A helical surface that mixes charged and oily side chains sets a binder two tasks: to cover the nonpolar patches, and to give any charge it buries a suitable partner. The target here was a bacterial four-helix bundle protein, and the binder was a nanobody of 120 residues.

Target sequence: MDKPHKKLDVWKLSMELSRRIYHLTAGNPGEGKFGLVPQMRRAAVSVPSNLAKGAARSSDNEFRNFLSIARSSLSELDTQLDLSQQLGFITVESRSEVDGLLTRVDKMLYALYQLKKGIVPSK

Starting nanobody: QVQLQESGGGLVQAGGSLRLSCAASGSISSIEFFDWDRQAPGKQRELVATIDEFGITLYADSVKGRFTISRDNAKNTVYLQMNSLKPEDTAVYYCNAEIIISFRSSIDYWGQGTQVTVSS

Backbone model:
Amino acid sequence: MDKPHKKLDVWKLSMELSRRIYHLTAGNPGEGKFGLVPQMRRAAVSVPSNLAKGAARSSDNEFRNFLSIARSSLSELDTQLDLSQQLGFITVESRSEVDGLLTRVDKMLYALYQLKKGIVPSK
Amino acid sequence: QVQLQESGGGLVQAGGSLRLSCAASGSISSIEFFDWDRQAPGKQRELVATIDEFGITLYADSVKGRFTISRDNAKNTVYLQMNSLKPEDTAVYYCNAEIIISFRSSIDYWGQGTQVTVSS
Repeated sequence: MDKPHKKLDVWKLSMELSRRIYHLTAGNPGEGKFGLVPQMRRAAVSVPSNLAKGAARSSDNEFRNFLSIARSSLSELDTQLDLSQQLGFITVESRSEVDGLLTRVDKMLYALYQLKKGIVPSK
Repeated sequence: QVQLQESGGGLVQAGGSLRLSCAASGSISSIEFFDWDRQAPGKQRELVATIDEFGITLYADSVKGRFTISRDNAKNTVYLQMNSLKPEDTAVYYCNAEIIISFRSSIDYWGQGTQVTVSS
């Protein structure tokens, strides 16, 4: 099977982000922590999964759609990290260990989205 | 406050090469991303290449294999090596430096642009 997504540095980075989220959320779940942990892990894994789906498509428009879905998953994950920290499930220190990677993946997804038609985003 | 100064543009024959430079100066914290954009006459500005602080790069399909983005973190400088230039590469090239504040919150600085003209 052709695996074009494995040539992408952003896919490799998103896989690393997923591993870090699993590490960050390891431990005995509490009542509320139990419900939030699976959602965070799902959101994290959704990023490389949608990159793989998009890279398997033949059109740039379809690829861009999957990139948009991946970026939405990053927004979800960022919100869940904020909530986890506010609820005391993770520390400021452990949260900060993933923030850099989260931001790098998001920026690279955005750049890839823009590069697939050469459109510069309006801000 | 950060200032960006592009250099290295000019007139070149098709098939030729140019190397663009963009140096950041001023009150500089860590610059997480440098981009090169271009805008040809009558066209929308487009992202050409990006590089993060660890050297991970992305390129537009139209320049892949011909252009190489690189950076020198000690000098806060980004470069664009442009080989096998084509008339369709004619554009004003802009440098961008991005400093990350938090998730999806950043400060962007832009250069004034440098003209690249590729004659046929």

All structures and outcomes were computed, with each change in binding reflecting how a structure prediction model rated that variant's interface. Numbering runs sequentially along each chain, without an antibody scheme. Edits were always made to the binder, and each candidate was compared with the parent sequence, the best design up to that point.

## Candidate 1: positions 54 and 103

The edits were F to L at position 54, in CDR2, and F to S at position 103, in CDR3. Binder F54 had lain against target R104, while binder F103 nestled among target L74, S75, D78, L102 and D106. Predicted affinity was far lower. The model could not place the binder reliably, so the new contacts were unknown. Serine probably left the space around position 103 unfilled, although either edit could have contributed.

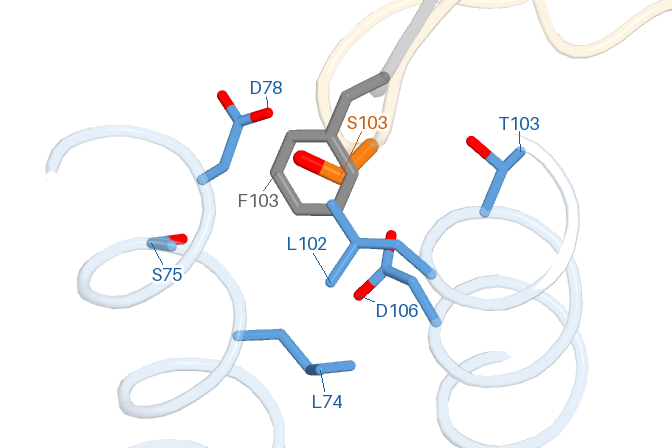
F to S at position 103, laid onto the parent's pose near target L74, S75, D78 and L102, with the old side chain gray, the new one orange and target residues blue. Dashes in these pictures mark polar contacts in a single prediction; a bond that most other predictions lack is treated as absent in the text.

## Candidate 2: positions 54 and 104

This candidate combined F to I at position 54, beside target R104, with R to M at position 104. The binder's own R104, in CDR3, had formed a salt bridge with target D106 and hydrogen bonds to S75 and the backbone of R71, despite that residue's like charge. The modelled interaction got much weaker, and no dependable pose emerged. Methionine keeps much of arginine's length but lacks its charge and hydrogen bond donors, a plausible cost alongside the lost ring at 54.

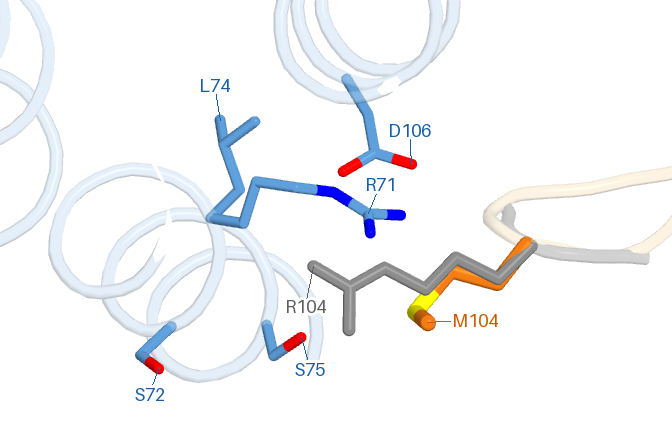
R to M at position 104, with target R71, S75 and D106.

## Candidate 3: positions 100 and 104

In CDR3, I to L at position 100 accompanied R to H at position 104. The isoleucine had touched target T103, and the arginine had linked target R71, S75 and D106. The candidate scored far below the parent sequence, with its placement uncertain. Histidine, shorter and mostly uncharged, seemed the likelier cause, but the edits were not separated.

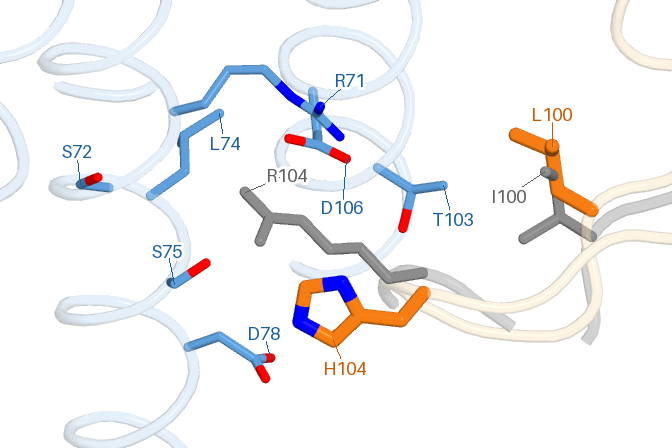
R to H at position 104 and I to L at position 100, with target R71, S75, T103 and D106.

## Candidate 4: position 58

The only edit was L to Y at position 58, where the CDR2 leucine sat on a nonpolar patch of target M108, A111, L112 and L115. It was predicted to diminish binding sharply. Tyrosine gained a hydrogen bond to the backbone of target V10 but lost contact with A111. Its long, flat side chain probably fitted the patch less well than leucine, and the new bond did not compensate.

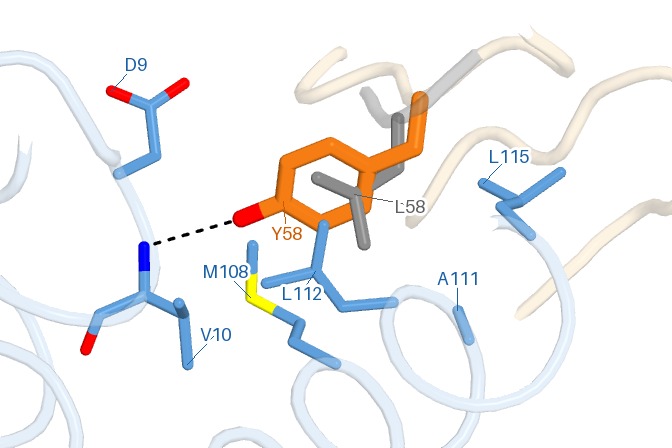
L to Y at position 58, with target V10, M108, A111, L112 and L115.

## Candidate 5: positions 53 and 98

Here E to S at position 53 was paired with E to Q at position 98. Binder E53, in CDR2, had no lasting contact with the target, whereas E98, in CDR3, formed a salt bridge with target K107. Predicted affinity was higher, and both edits entered the parent sequence.

S53 also stayed clear of the target, and Q98 hydrogen-bonded to K107. Elsewhere, binder F33 gained contact with target R104 and binder L58 lost target L115. Since binder D35 already paired with K107, a neutral amide may have been easier to bury than another acid, though the edit at 53 could also have been responsible.

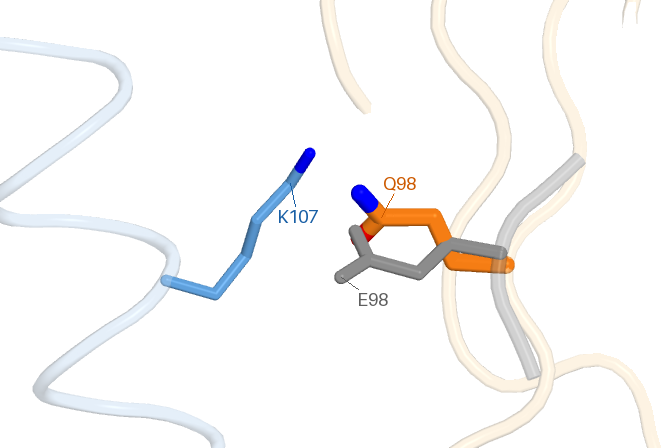
E to Q at position 98, with target K107.

## Candidate 6: position 57

The edit T to G at position 57 replaced a CDR2 residue that only grazed target D9. The modelled interaction got weaker. Glycine had the same marginal contact, so the interface offered no explanation. Added backbone flexibility was one possibility.

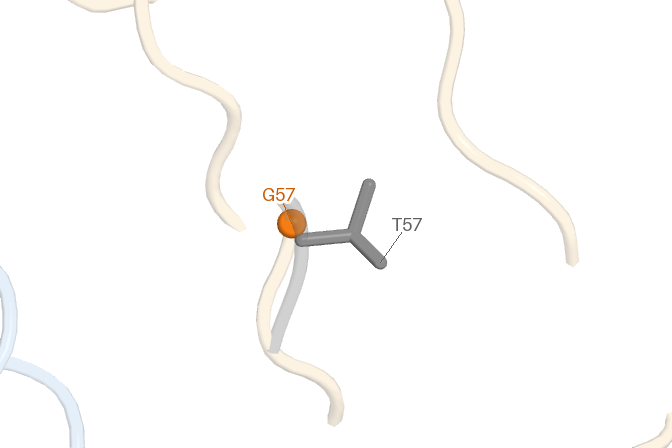
T to G at position 57, with no target residue near enough to be drawn.

## Candidate 7: positions 33 and 58

This candidate carried F to Q at position 33 and L to V at position 58. Binder F33, in CDR1, had rested on target R104 and K107, and binder L58 on target M108, A111 and L112. Together the edits were predicted to be harmful. Q33 kept only K107, V58 touched L112 and L115 but not M108 or A111, and binder D35 lost its salt bridge. Poorer packing at either position could have explained the result.

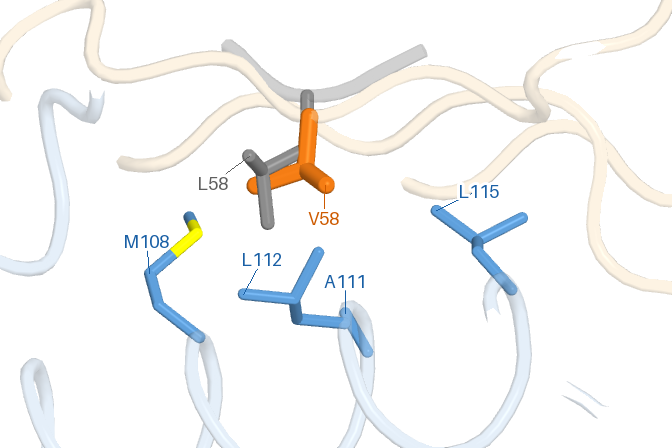
L to V at position 58, with target M108, A111, L112 and L115.

## Candidate 8: positions 98 and 104

The edit Q to A at position 98 replaced the residue bonded to target K107, and R to N at position 104 replaced the one bonded to target R71, S75 and D106. Predicted affinity fell steeply, and the model settled on no trustworthy arrangement. Alanine's side chain cannot hydrogen-bond and asparagine is short and neutral, so both polar attachments may have suffered.

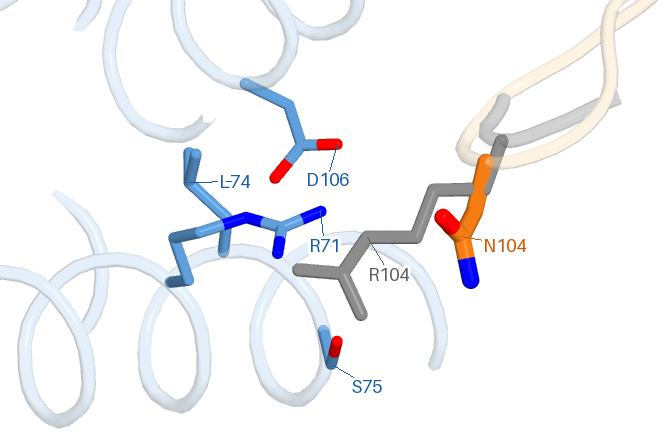
R to N at position 104, with target R71, S75 and D106.

## Candidate 9: position 35

In CDR1, D to Q at position 35 exchanged an acid that formed a salt bridge with target K107 for an amide. The edit was predicted to be harmless but brought no gain, and it was not kept. Q35 made no steady contact, while binder S106 picked up a hydrogen bond to K107 and binder L58 regained target L115. The lysine apparently could be satisfied by neutral partners.

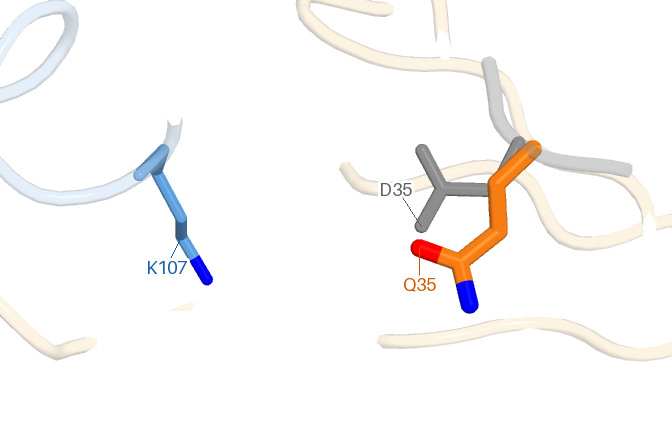
D to Q at position 35, with target K107.

## Candidate 10: positions 59 and 100

The edits were Y to R at position 59, in CDR2, and I to H at position 100. The tyrosine had just brushed target L115, and the isoleucine had leaned on target T103. This candidate scored above the parent sequence and replaced it. R59 and H100 made the same contacts as their predecessors, which left both the cause and the responsible edit unclear.

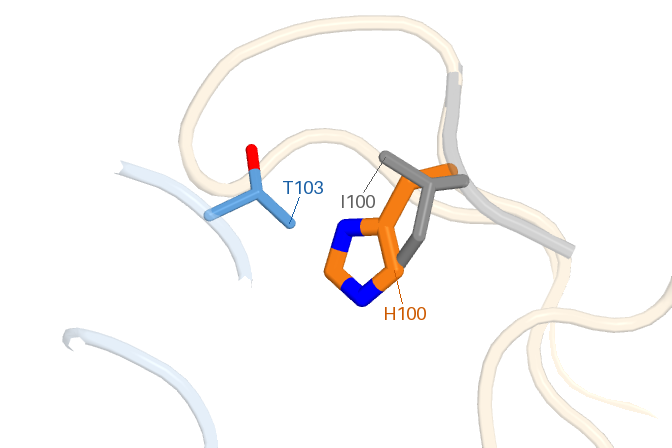
I to H at position 100, with target T103.

## Candidate 11: positions 56 and 103

Next came I to R at position 56 with F to N at position 103. Binder I56, in CDR2, had touched target D9 and M108, and binder F103 had occupied the site around target L74 and L102. The pair was predicted to be very harmful, and no reliable pose was found. As in candidate 1, a small polar residue probably could not replace the ring, although a charge beside M108 may also have been costly.

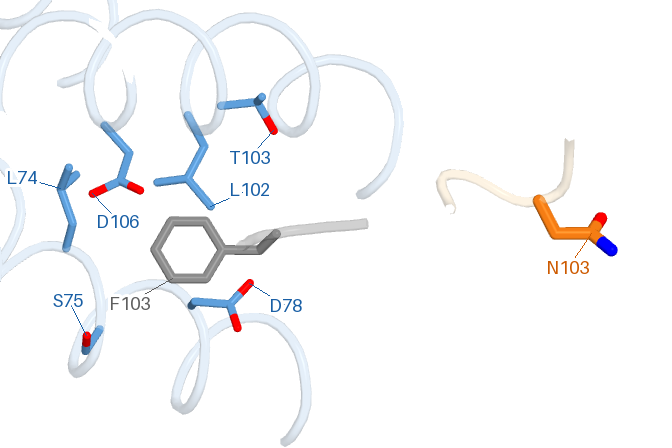
F to N at position 103, laid onto the parent's pose near target L74, S75, D78 and L102.

## Candidate 12: position 100

The single edit H to P at position 100 changed the residue lying against target T103. The modelled interaction got stronger, and proline was carried forward. It touched the same threonine, so no new partner accounted for the gain. Proline restricts the backbone and may have held CDR3 in a shape that presented binder F103 and R104 well.

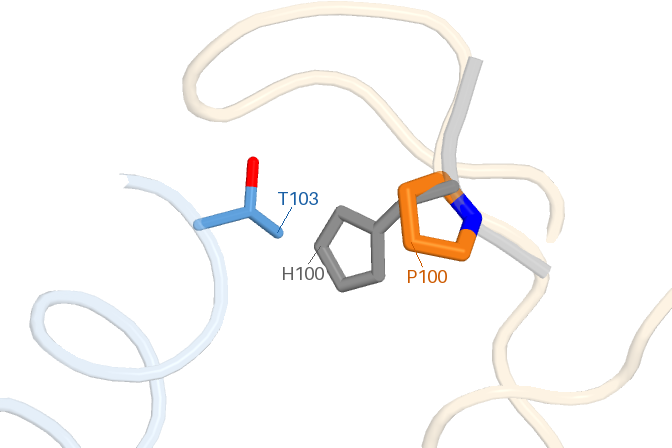
H to P at position 100, with target T103.

## Candidate 13: positions 33 and 59

This candidate joined F to Y at position 33 with R to V at position 59. Binder F33 by then spanned target T103, R104 and K107, while binder R59 scarcely reached target L115. Predicted affinity was much lower. V59 remained marginal, but Y33 kept only K107. Binder T50 and D52 also lost target M108, and binder P100 lost target T103. The added hydroxyl may have disturbed a close fit, though the valine could not be excluded.

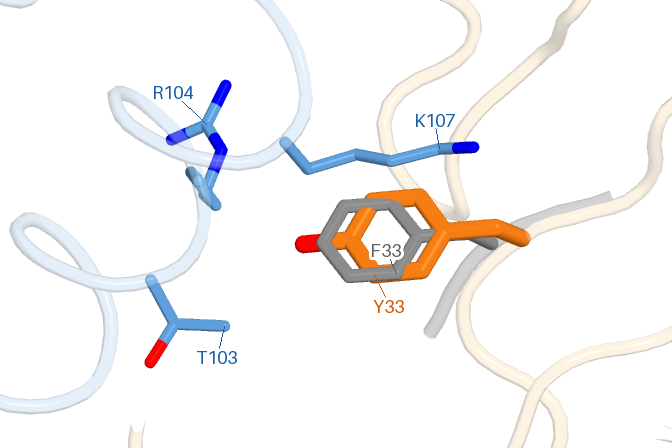
F to Y at position 33, with target T103, R104 and K107.

## Candidate 14: positions 54 and 57

In CDR2, F to W at position 54 came with T to Y at position 57. The old residues had packed against target R104 and skimmed target D9, respectively. The candidate scored about level with the parent sequence, which was retained. W54 kept R104 and reached target L13, while Y57 had no steady contact. Binder E32 gained a salt bridge to target R104, and binder I56 traded target M108 for L13. These gains and losses may have cancelled.

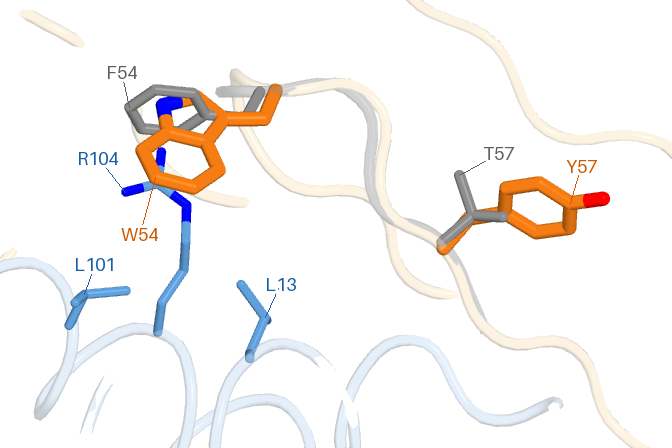
F to W at position 54 and T to Y at position 57, with target L13, L101 and R104.

## Candidate 15: positions 33 and 104

The edits were F to W at position 33, over target T103, R104 and K107, and R to Q at position 104, whose arginine engaged target R71, S75 and D106. They were predicted to diminish binding greatly. Binder Q104 hydrogen-bonded to S75 and D106 but lacked the salt bridge and the bond to R71. W33 kept the old ring's partners, yet binder T50, D52 and P100 lost the same contacts as in candidate 13. Lost charge, added bulk or both could have been responsible.

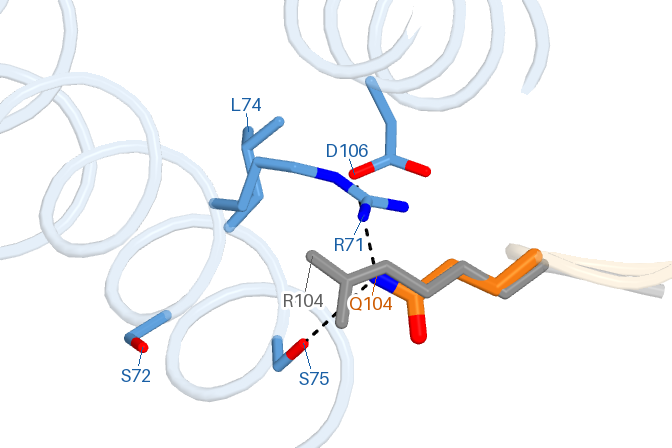
R to Q at position 104, with target R71, S75 and D106.

## Candidate 16: position 33

The edit F to Q at position 33 was made alone, replacing the ring that covered target T103, R104 and K107. The modelled interaction got weaker. Q33 touched only K107 and binder D35 lost its salt bridge, despite added packing by binder T50, I56 and L58. Because that bridge had been dispensable in candidate 9, the loss of the ring's broad contact was the likelier cause.

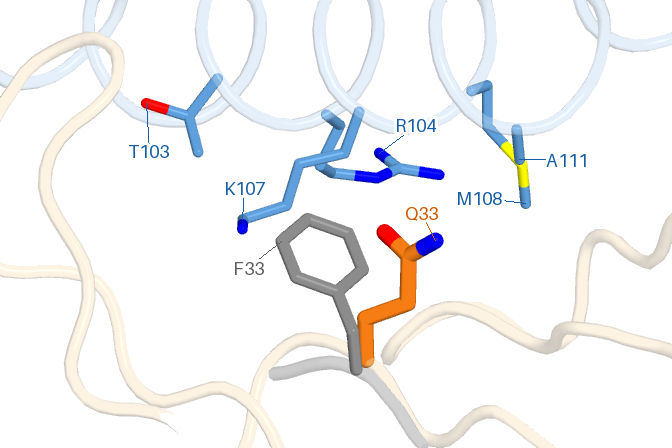
F to Q at position 33, with target T103, R104, K107 and M108.

## What the target wants

Candidate 12 was the best overall, with a confidently modelled interface and a predicted affinity far above that of the starting nanobody. It carried E to S at position 53, Y to R at position 59, E to Q at position 98 and I to P at position 100.

Final nanobody: QVQLQESGGGLVQAGGSLRLSCAASGSISSIEFFDWDRQAPGKQRELVATIDSFGITLRADSVKGRFTISRDNAKNTVYLQMNSLKPEDTAVYYCNAQIPISFRSSIDYWGQGTQVTVSS

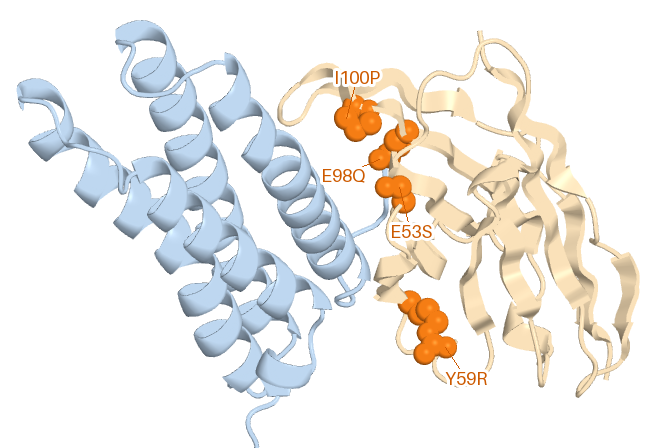
The final complex, with the target pale blue, the binder pale orange and side chains that differ from the start shown as orange spheres.

The predictions favored a CDR3 with a large nonpolar ring at 103, near target L74 and L102, and arginine at 104, joining target R71, S75 and D106. Every candidate that replaced either scored far lower, although each also carried another edit. Proline was preferred at binder position 100.

They also favored phenylalanine at binder position 33, across target T103, R104 and K107, and leucine at 58, on the patch around target M108 and L112. Binder position 54 accommodated phenylalanine or tryptophan against target R104, which also paired with binder D52. Target K107 appeared content with neutral hydrogen-bonding partners such as binder Q98. In the framework, binder L47 covered target A111 and L115 and binder D61 paired with target K116, but neither was varied.

The predictions argued against small polar residues at binder position 103, neutral ones at 104, glycine at 57, and side chains either larger or smaller than the originals at 33 and 58.